# Fitting a minibinder to a YheU family protein

The site on this YheU family protein from Legionellaceae poses a mixed chemical problem. Aliphatic side chains and tyrosine rings lie among histidines and carboxylates, spread over helices, strands and loops. A helical binder has to cover the greasy parts without stranding polar groups away from water.

Target sequence: MIEIDSSLLSKAHLDSLISQIIAQKAAYDGADKRGIDEKKQQLLQQIQQGLSVIVYDAKDHFYDVISAEEFQKSCP

Starting binder, 92 residues: SAADRTIRALERRLAAIERKVAVAVPSEFEGILEELTDLERDIHRAKKRFRRDRRASAQLAAVYAELQRTVVAVVFGMFDAEAEARRLGLNN

This is the structural model for those sequences.
Amino acid sequence: MIEIDSSLLSKAHLDSLISQIIAQKAAYDGADKRGIDEKKQQLLQQIQQGLSVIVYDAKDHFYDVISAEEFQKSCP
Amino acid sequence: SAADRTIRALERRLAAIERKVAVAVPSEFEGILEELTDLERDIHRAKKRFRRDRRASAQLAAVYAELQRTVVAVVFGMFDAEAEARRLGLNN
Repeated sequence: MIEIDSSLLSKAHLDSLISQIIAQKAAYDGADKRGIDEKKQQLLQQIQQGLSVIVYDAKDHFYDVISAEEFQKSCP
Repeated sequence: SAADRTIRALERRLAAIERKVAVAVPSEFEGILEELTDLERDIHRAKKRFRRDRRASAQLAAVYAELQRTVVAVVFGMFDAEAEARRLGLNN
């Protein structure tokens, strides 16, 4: 996995990327669209606070948001 | 020194990737992100190896910062290519 530095993202690009991640998860989980906006705001807040990081998985070609602690644990 | 050689090799790899990005079509962006992922791993290993070398650590932080700017450029290129092509097709 590779980190995408959210501080380098425009507001519009960050919003698009988070929306894509949530939409992919909602489609797979069958989640109600009503909760999507709340989840998006939660993730954006966690990213702004440095608690979560955006990553790209080059093997499976997907974007995700994981905890900063989990990402640091995965670093060699 | 070993640190200087390692850092120069990482810088050369990043420069080669940057040249690919400059001429890449959107279908190539996923492969470029794979190359950037491998490079990031090797930068992290070098940061651990030379953590007590203040100069090397500063240089590796600079290489990592440049890598991150490249990653962001590729990611946005992937997102913007579809929308930008449609806008350009509508432009005069």

All structures and binding outcomes here are computed, not measured. Each round makes one swap in the reference, the best design so far. Residues belong to the binder unless marked as the target's.

## Round 1: Phenylalanine in place of Glu30

The binder bearing phenylalanine in place of Glu30 is predicted to stick about as well as the reference. On helix 2, the glutamate rests against target His61, and the ring adds target Tyr56. Elsewhere, Thr37 loses target Ile2, and Phe79 trades target Gln20 for target His13, so gains and losses may cancel.

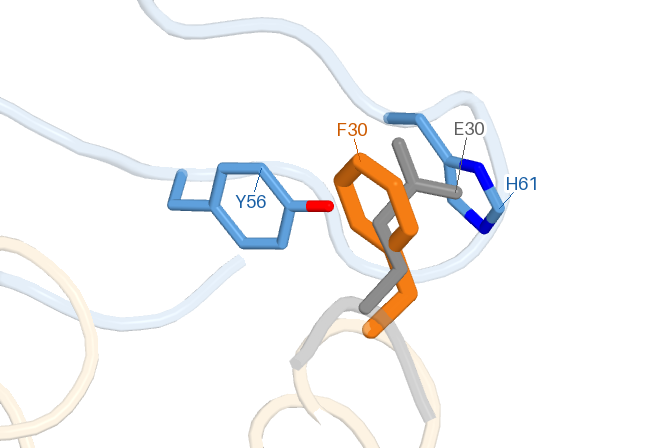
Phenylalanine (new, orange) in place of Glu30 (old, gray), with target Tyr56 and His61 (blue). The close-ups each come from a single predicted structure, whose polar contacts are dashed; the text goes by what most predictions agree on, which may be fewer bonds.

## Round 2: Tyrosine in place of Phe79

If tyrosine replaces Phe79, the binder is expected to bind about equally well. Either ring, projecting from helix 3, lies against target Leu17, Gln20 and Tyr63. The hydroxyl adds a hydrogen bond to that glutamine, perhaps only repaying the cost of leaving water.

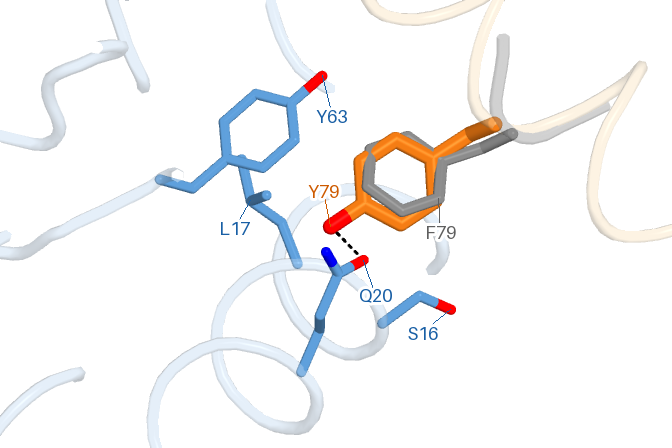
Tyrosine in place of Phe79, with target Ser16, Leu17, Gln20 and Tyr63.

## Round 3: Leucine in place of Met78

The variant with leucine in place of Met78 is predicted to bind about as well as the reference. Both side chains merely graze target Tyr63 from helix 3, suggesting a peripheral position. Phe79 picks up target Ser16 without evident benefit.

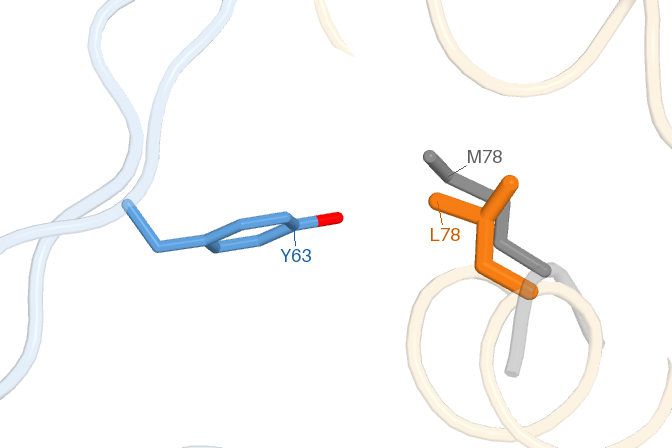
Leucine in place of Met78, with target Tyr63.

## Round 4: Histidine in place of Leu33

With histidine in place of Leu33, predicted engagement of the target is far worse. The leucine, on helix 2, sits against target Tyr56. The variant cannot be placed reliably, so its contacts are unknown, but a polar imidazole plausibly makes a poor substitute in a hydrophobic contact.

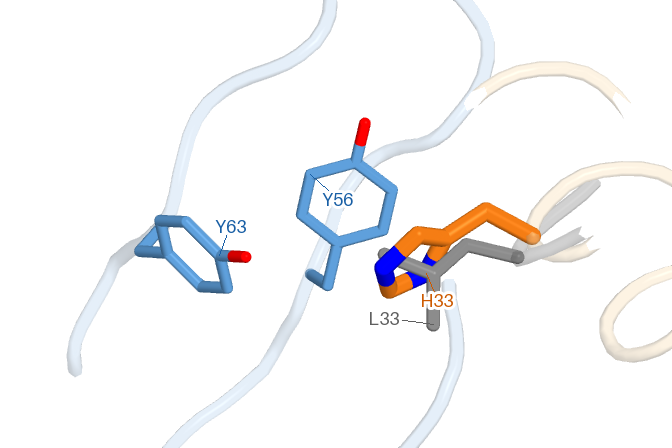
Histidine in place of Leu33, with target Tyr56 and Tyr63.

## Round 5: Valine in place of Lys48

The binding prediction for valine in place of Lys48 is essentially no change. The lysine reaches from helix 2 to hydrogen-bond with the backbone of target Pro76, while valine finds no lasting partner. That bond appears to be worth little.

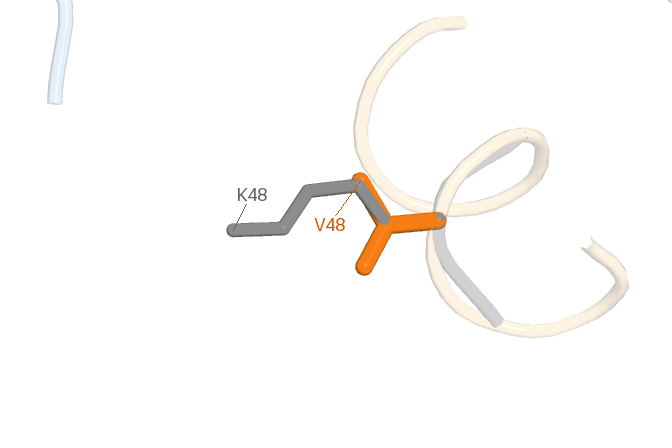
Valine in place of Lys48, with the old binder overlaid on the new pose and no target residue near enough to draw.

## Round 6: Alanine in place of Leu33

The binder bearing alanine in place of Leu33 is predicted to stick worse than the reference. Again, no trustworthy pose emerges. Alanine is nonpolar and suits a helix, so the likely trouble is that a methyl cannot cover target Tyr56 as leucine does. Taken with histidine, this suggests that both size and hydrophobicity matter.

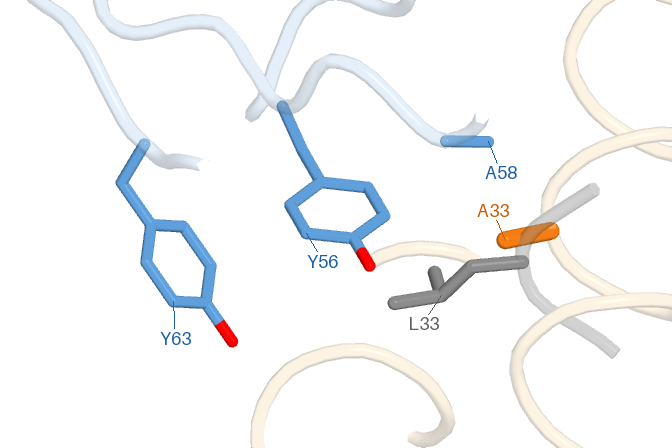
Alanine in place of Leu33, with target Tyr56, Ala58 and Tyr63.

## Round 7: Tryptophan in place of Leu67

If tryptophan replaces Leu67, predicted binding stays about the same. On helix 3, the indole settles against target Ile2, which leucine only brushes. Glu34 gains packing and a hydrogen bond with target His61, and Thr37 reaches target Ala58. However, Lys48 and Gln68 lose their bonds to the target backbone, which may offset the gains.

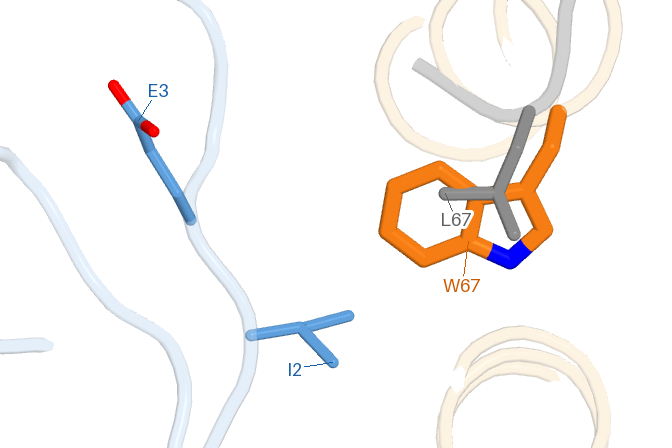
Tryptophan in place of Leu67, with target Ile2 and Glu3.

## Round 8: Methionine in place of Gln68

The variant with methionine in place of Gln68 is expected to bind about as well as the reference. This helix 3 glutamine hydrogen-bonds to the backbone of target Glu3 and Asp5. Methionine gives up those bonds but stays against target Asp5 and adds target Ile2, while His44 bonds to the backbone of target Pro76. The exchange seems roughly even.

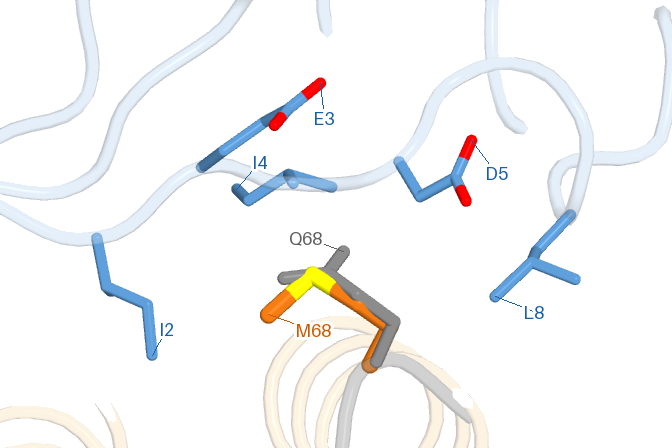
Methionine in place of Gln68, with target Ile2, Glu3, Ile4, Asp5 and Leu8.

## Round 9: Methionine in place of Lys48

With methionine in place of Lys48, modelled engagement roughly matches the reference. The bond to the backbone of target Pro76 passes to His44, and methionine makes no persistent contact. As with valine, the lysine looks dispensable. The starting design is still the reference.

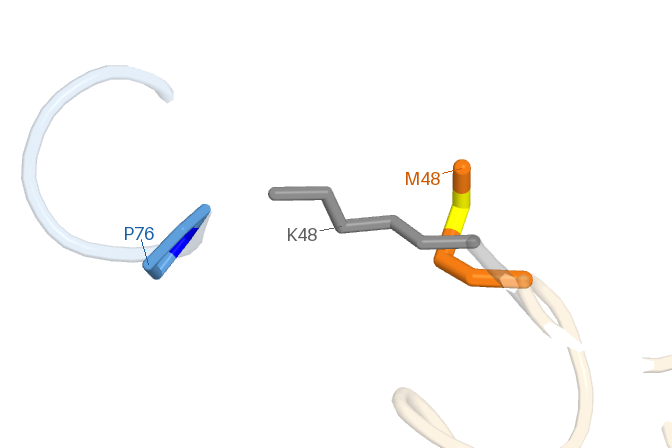
Methionine in place of Lys48, with target Pro76.

## Round 10: Serine in place of Glu40

The binding prediction for serine in place of Glu40 is a large gain, and this variant becomes the reference. Both residues meet target Ile2 from helix 2, and His44 now lies against target Cys75. That modest change hardly explains the size of the effect. Possibly, removing a bulky carboxylate eases crowding, or repulsion from nearby target Glu3.

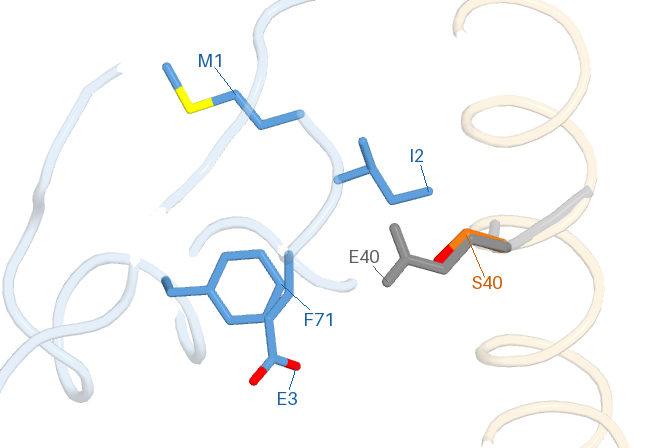
Serine in place of Glu40, with target Met1, Ile2, Glu3 and Phe71.

## Round 11: Asparagine in place of Gln68

The binder bearing asparagine in place of Gln68 is predicted to stick less well than the reference. One methylene shorter, the amide loses the backbone bonds to target Glu3 and Asp5 and only skims target Asp5 and Leu8. Tyr64 also loses its bond to target Glu3. Since methionine is tolerated, reach seems more important than the amide itself.

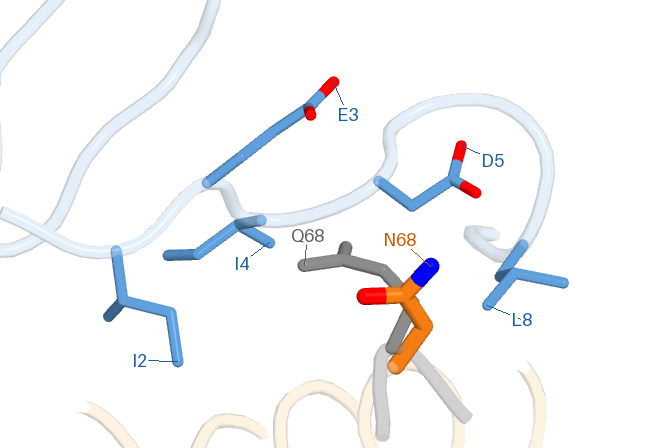
Asparagine in place of Gln68, with target Ile2, Glu3, Ile4, Asp5 and Leu8.

## Round 12: Lysine in place of Val71

If lysine replaces Val71, the binder is expected to bind far worse. The valine presses on target Ile2 from helix 3, whereas the variant has no dependable pose. Forcing a long, charged side chain into a nonpolar contact is the probable cost.

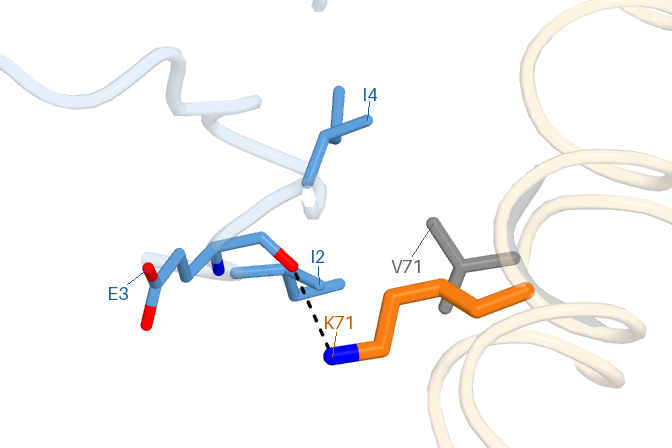
Lysine in place of Val71, with target Ile2, Glu3 and Ile4.

## Round 13: Tyrosine in place of Val75

The variant with tyrosine in place of Val75 is predicted to bind less avidly than the reference. On helix 3, the ring keeps valine's contact with target Tyr63 and adds target Leu9 and Leu17. But Thr37 leaves target Ile2, and Gln68 loses its bonds to the target backbone, bonding to the side chain of target Glu3 instead. The extra bulk may shift the binder out of register.

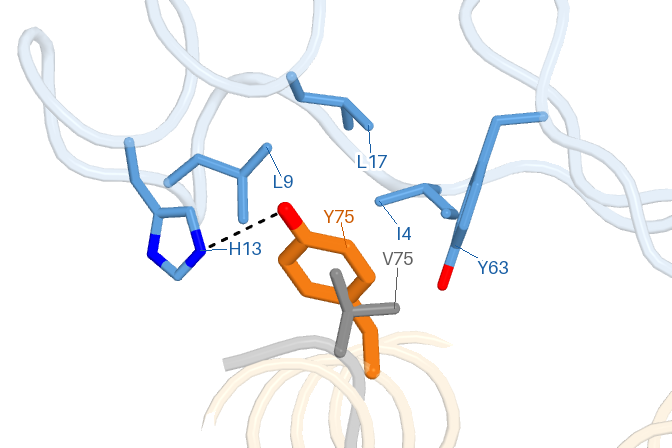
Tyrosine in place of Val75, with target Ile4, Leu9, His13, Leu17 and Tyr63.

## Round 14: Valine in place of Leu36

With valine in place of Leu36, predicted engagement is worse. On helix 2, valine makes fuller contact with target Ile2 than leucine's glancing touch, yet neighboring Thr37 loses that same residue. Leucine may serve mainly to hold the local geometry, which a β-branched residue could disturb.

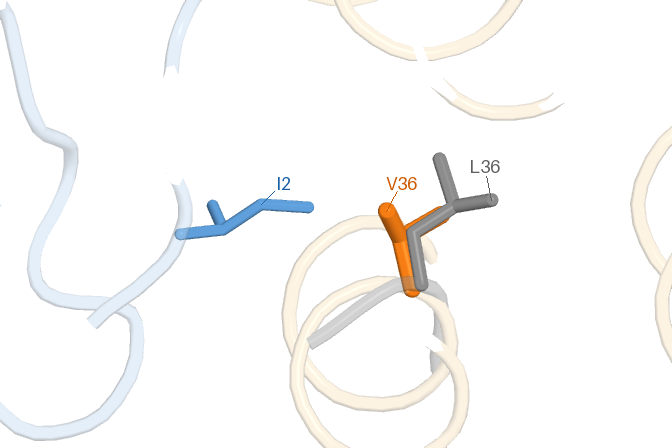
Valine in place of Leu36, with target Ile2.

## Round 15: Asparagine in place of Arg41

The binding prediction for asparagine in place of Arg41 is a gain, and the swap joins Ser40 in the reference. Arginine has no stable partner on the target, whereas asparagine nestles against target Pro76, as His44 and Arg45 now also do. A shorter, neutral side chain seems to let the target's C-terminus settle along helix 2.

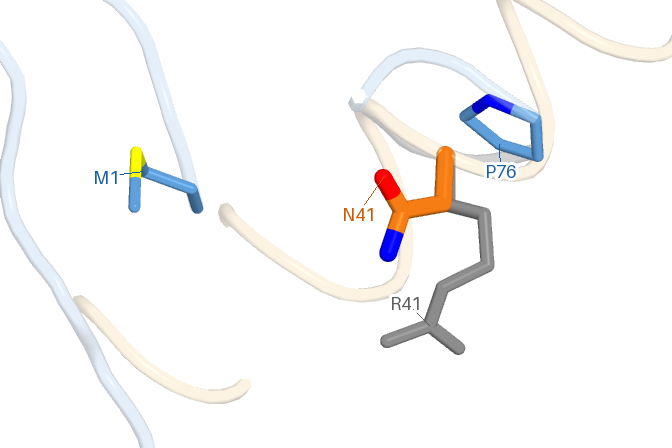
Asparagine in place of Arg41, with target Met1 and Pro76.

## Round 16: Phenylalanine in place of Leu36

The binder bearing phenylalanine in place of Leu36 is predicted to stick worse than the reference. Like leucine, the ring scarcely reaches target Ile2, and now both Thr37 and Val71 lose their hold on it. With smaller and larger replacements each disturbing other contacts, leucine's shape appears to support the surrounding packing.

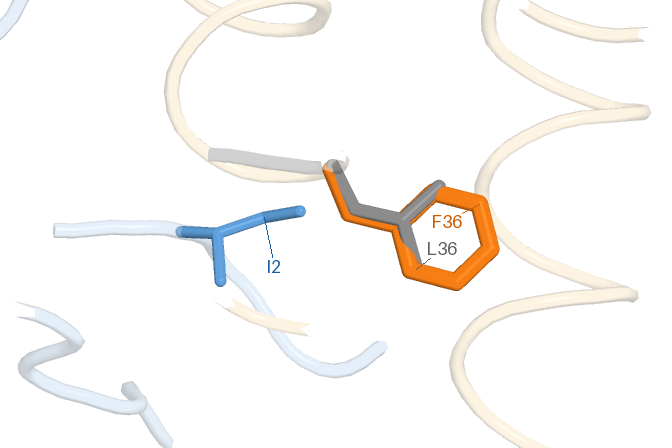
Phenylalanine in place of Leu36, with target Ile2.

## Round 17: Histidine in place of Arg45

If histidine replaces Arg45, the binder is expected to bind far worse. Either residue touches target Pro76 from helix 2, but His44 loses its contact with that proline. Arginine's length or charge may matter, though the contacts alone do not account for so large a drop.

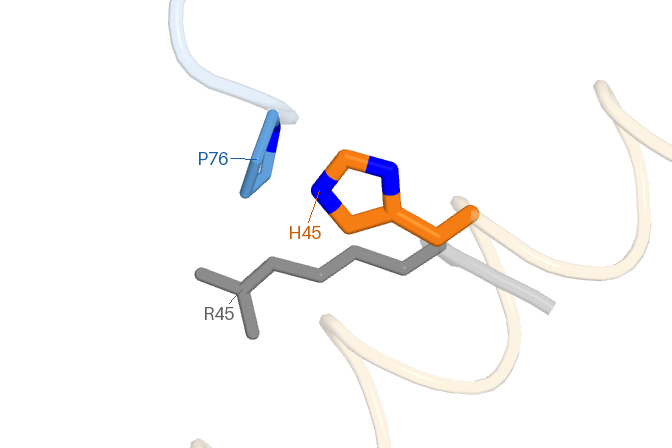
Histidine in place of Arg45, with target Pro76.

## Round 18: Serine in place of Phe76

The variant with serine in place of Phe76 is predicted to bind more avidly, and it becomes the reference. The helix 3 phenylalanine covers target Leu9 and His13. Serine gives up the leucine but stays against the histidine and hydrogen-bonds to it, while Val71 gains target Ile4. A small hydroxyl probably suits the imidazole and may let the helix seat closer.

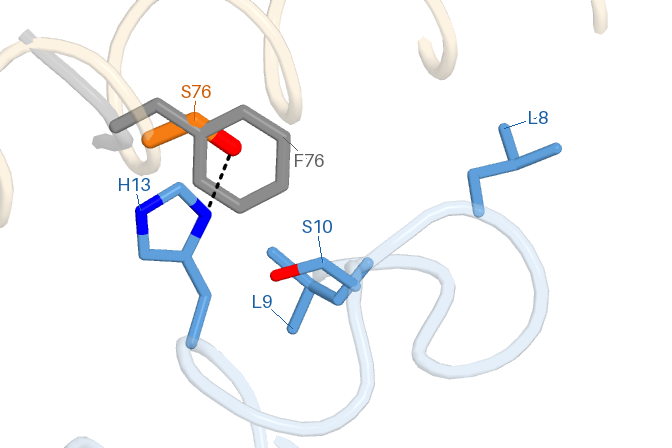
Serine in place of Phe76, with target Leu8, Leu9, Ser10 and His13.

## What this target wants

The best design carries serine in place of Glu40, asparagine in place of Arg41 and serine in place of Phe76. It is predicted to bind far better than the start, with a confidently modelled interface.

Final sequence: SAADRTIRALERRLAAIERKVAVAVPSEFEGILEELTDLSNDIHRAKKRFRRDRRASAQLAAVYAELQRTVVAVVSGMFDAEAEARRLGLNN

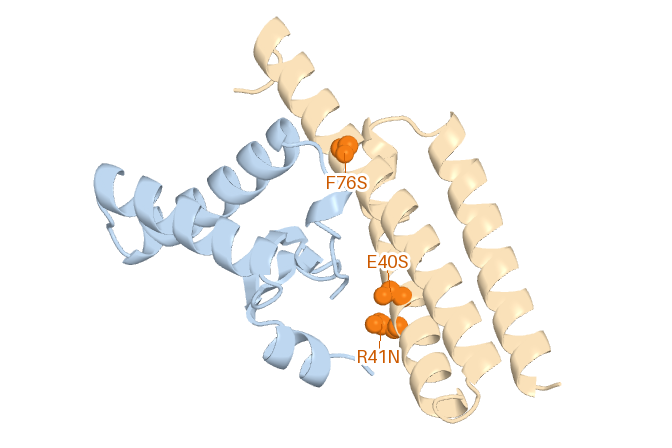
The final complex, with the target pale blue, the binder pale orange and side chains that differ from the start as orange spheres.

The predictions favor a hydrophobic center of moderate-sized side chains: Leu33 on target Tyr56, Val71 on target Ile2 and Ile4, and Val75 on target Ile4 and Tyr63. Leu36 appears to help keep Thr37 against target Ile2. Position 79 accepts phenylalanine or tyrosine, and position 68 prefers the reach of glutamine or methionine.

Around that center, they favor small, neutral polar residues: Ser40 beside target Ile2, Ser76 bonded to target His13, and Asn41 joining His44 and Arg45 around target Pro76. Positions 30, 48, 67 and 78 tolerate the swaps tried.

They disfavor histidine or alanine at 33, lysine at 71, a bulky ring at 75, a shorter amide at 68, reshaping Leu36, and histidine at 45. In these models, an added contact brings little when it displaces others.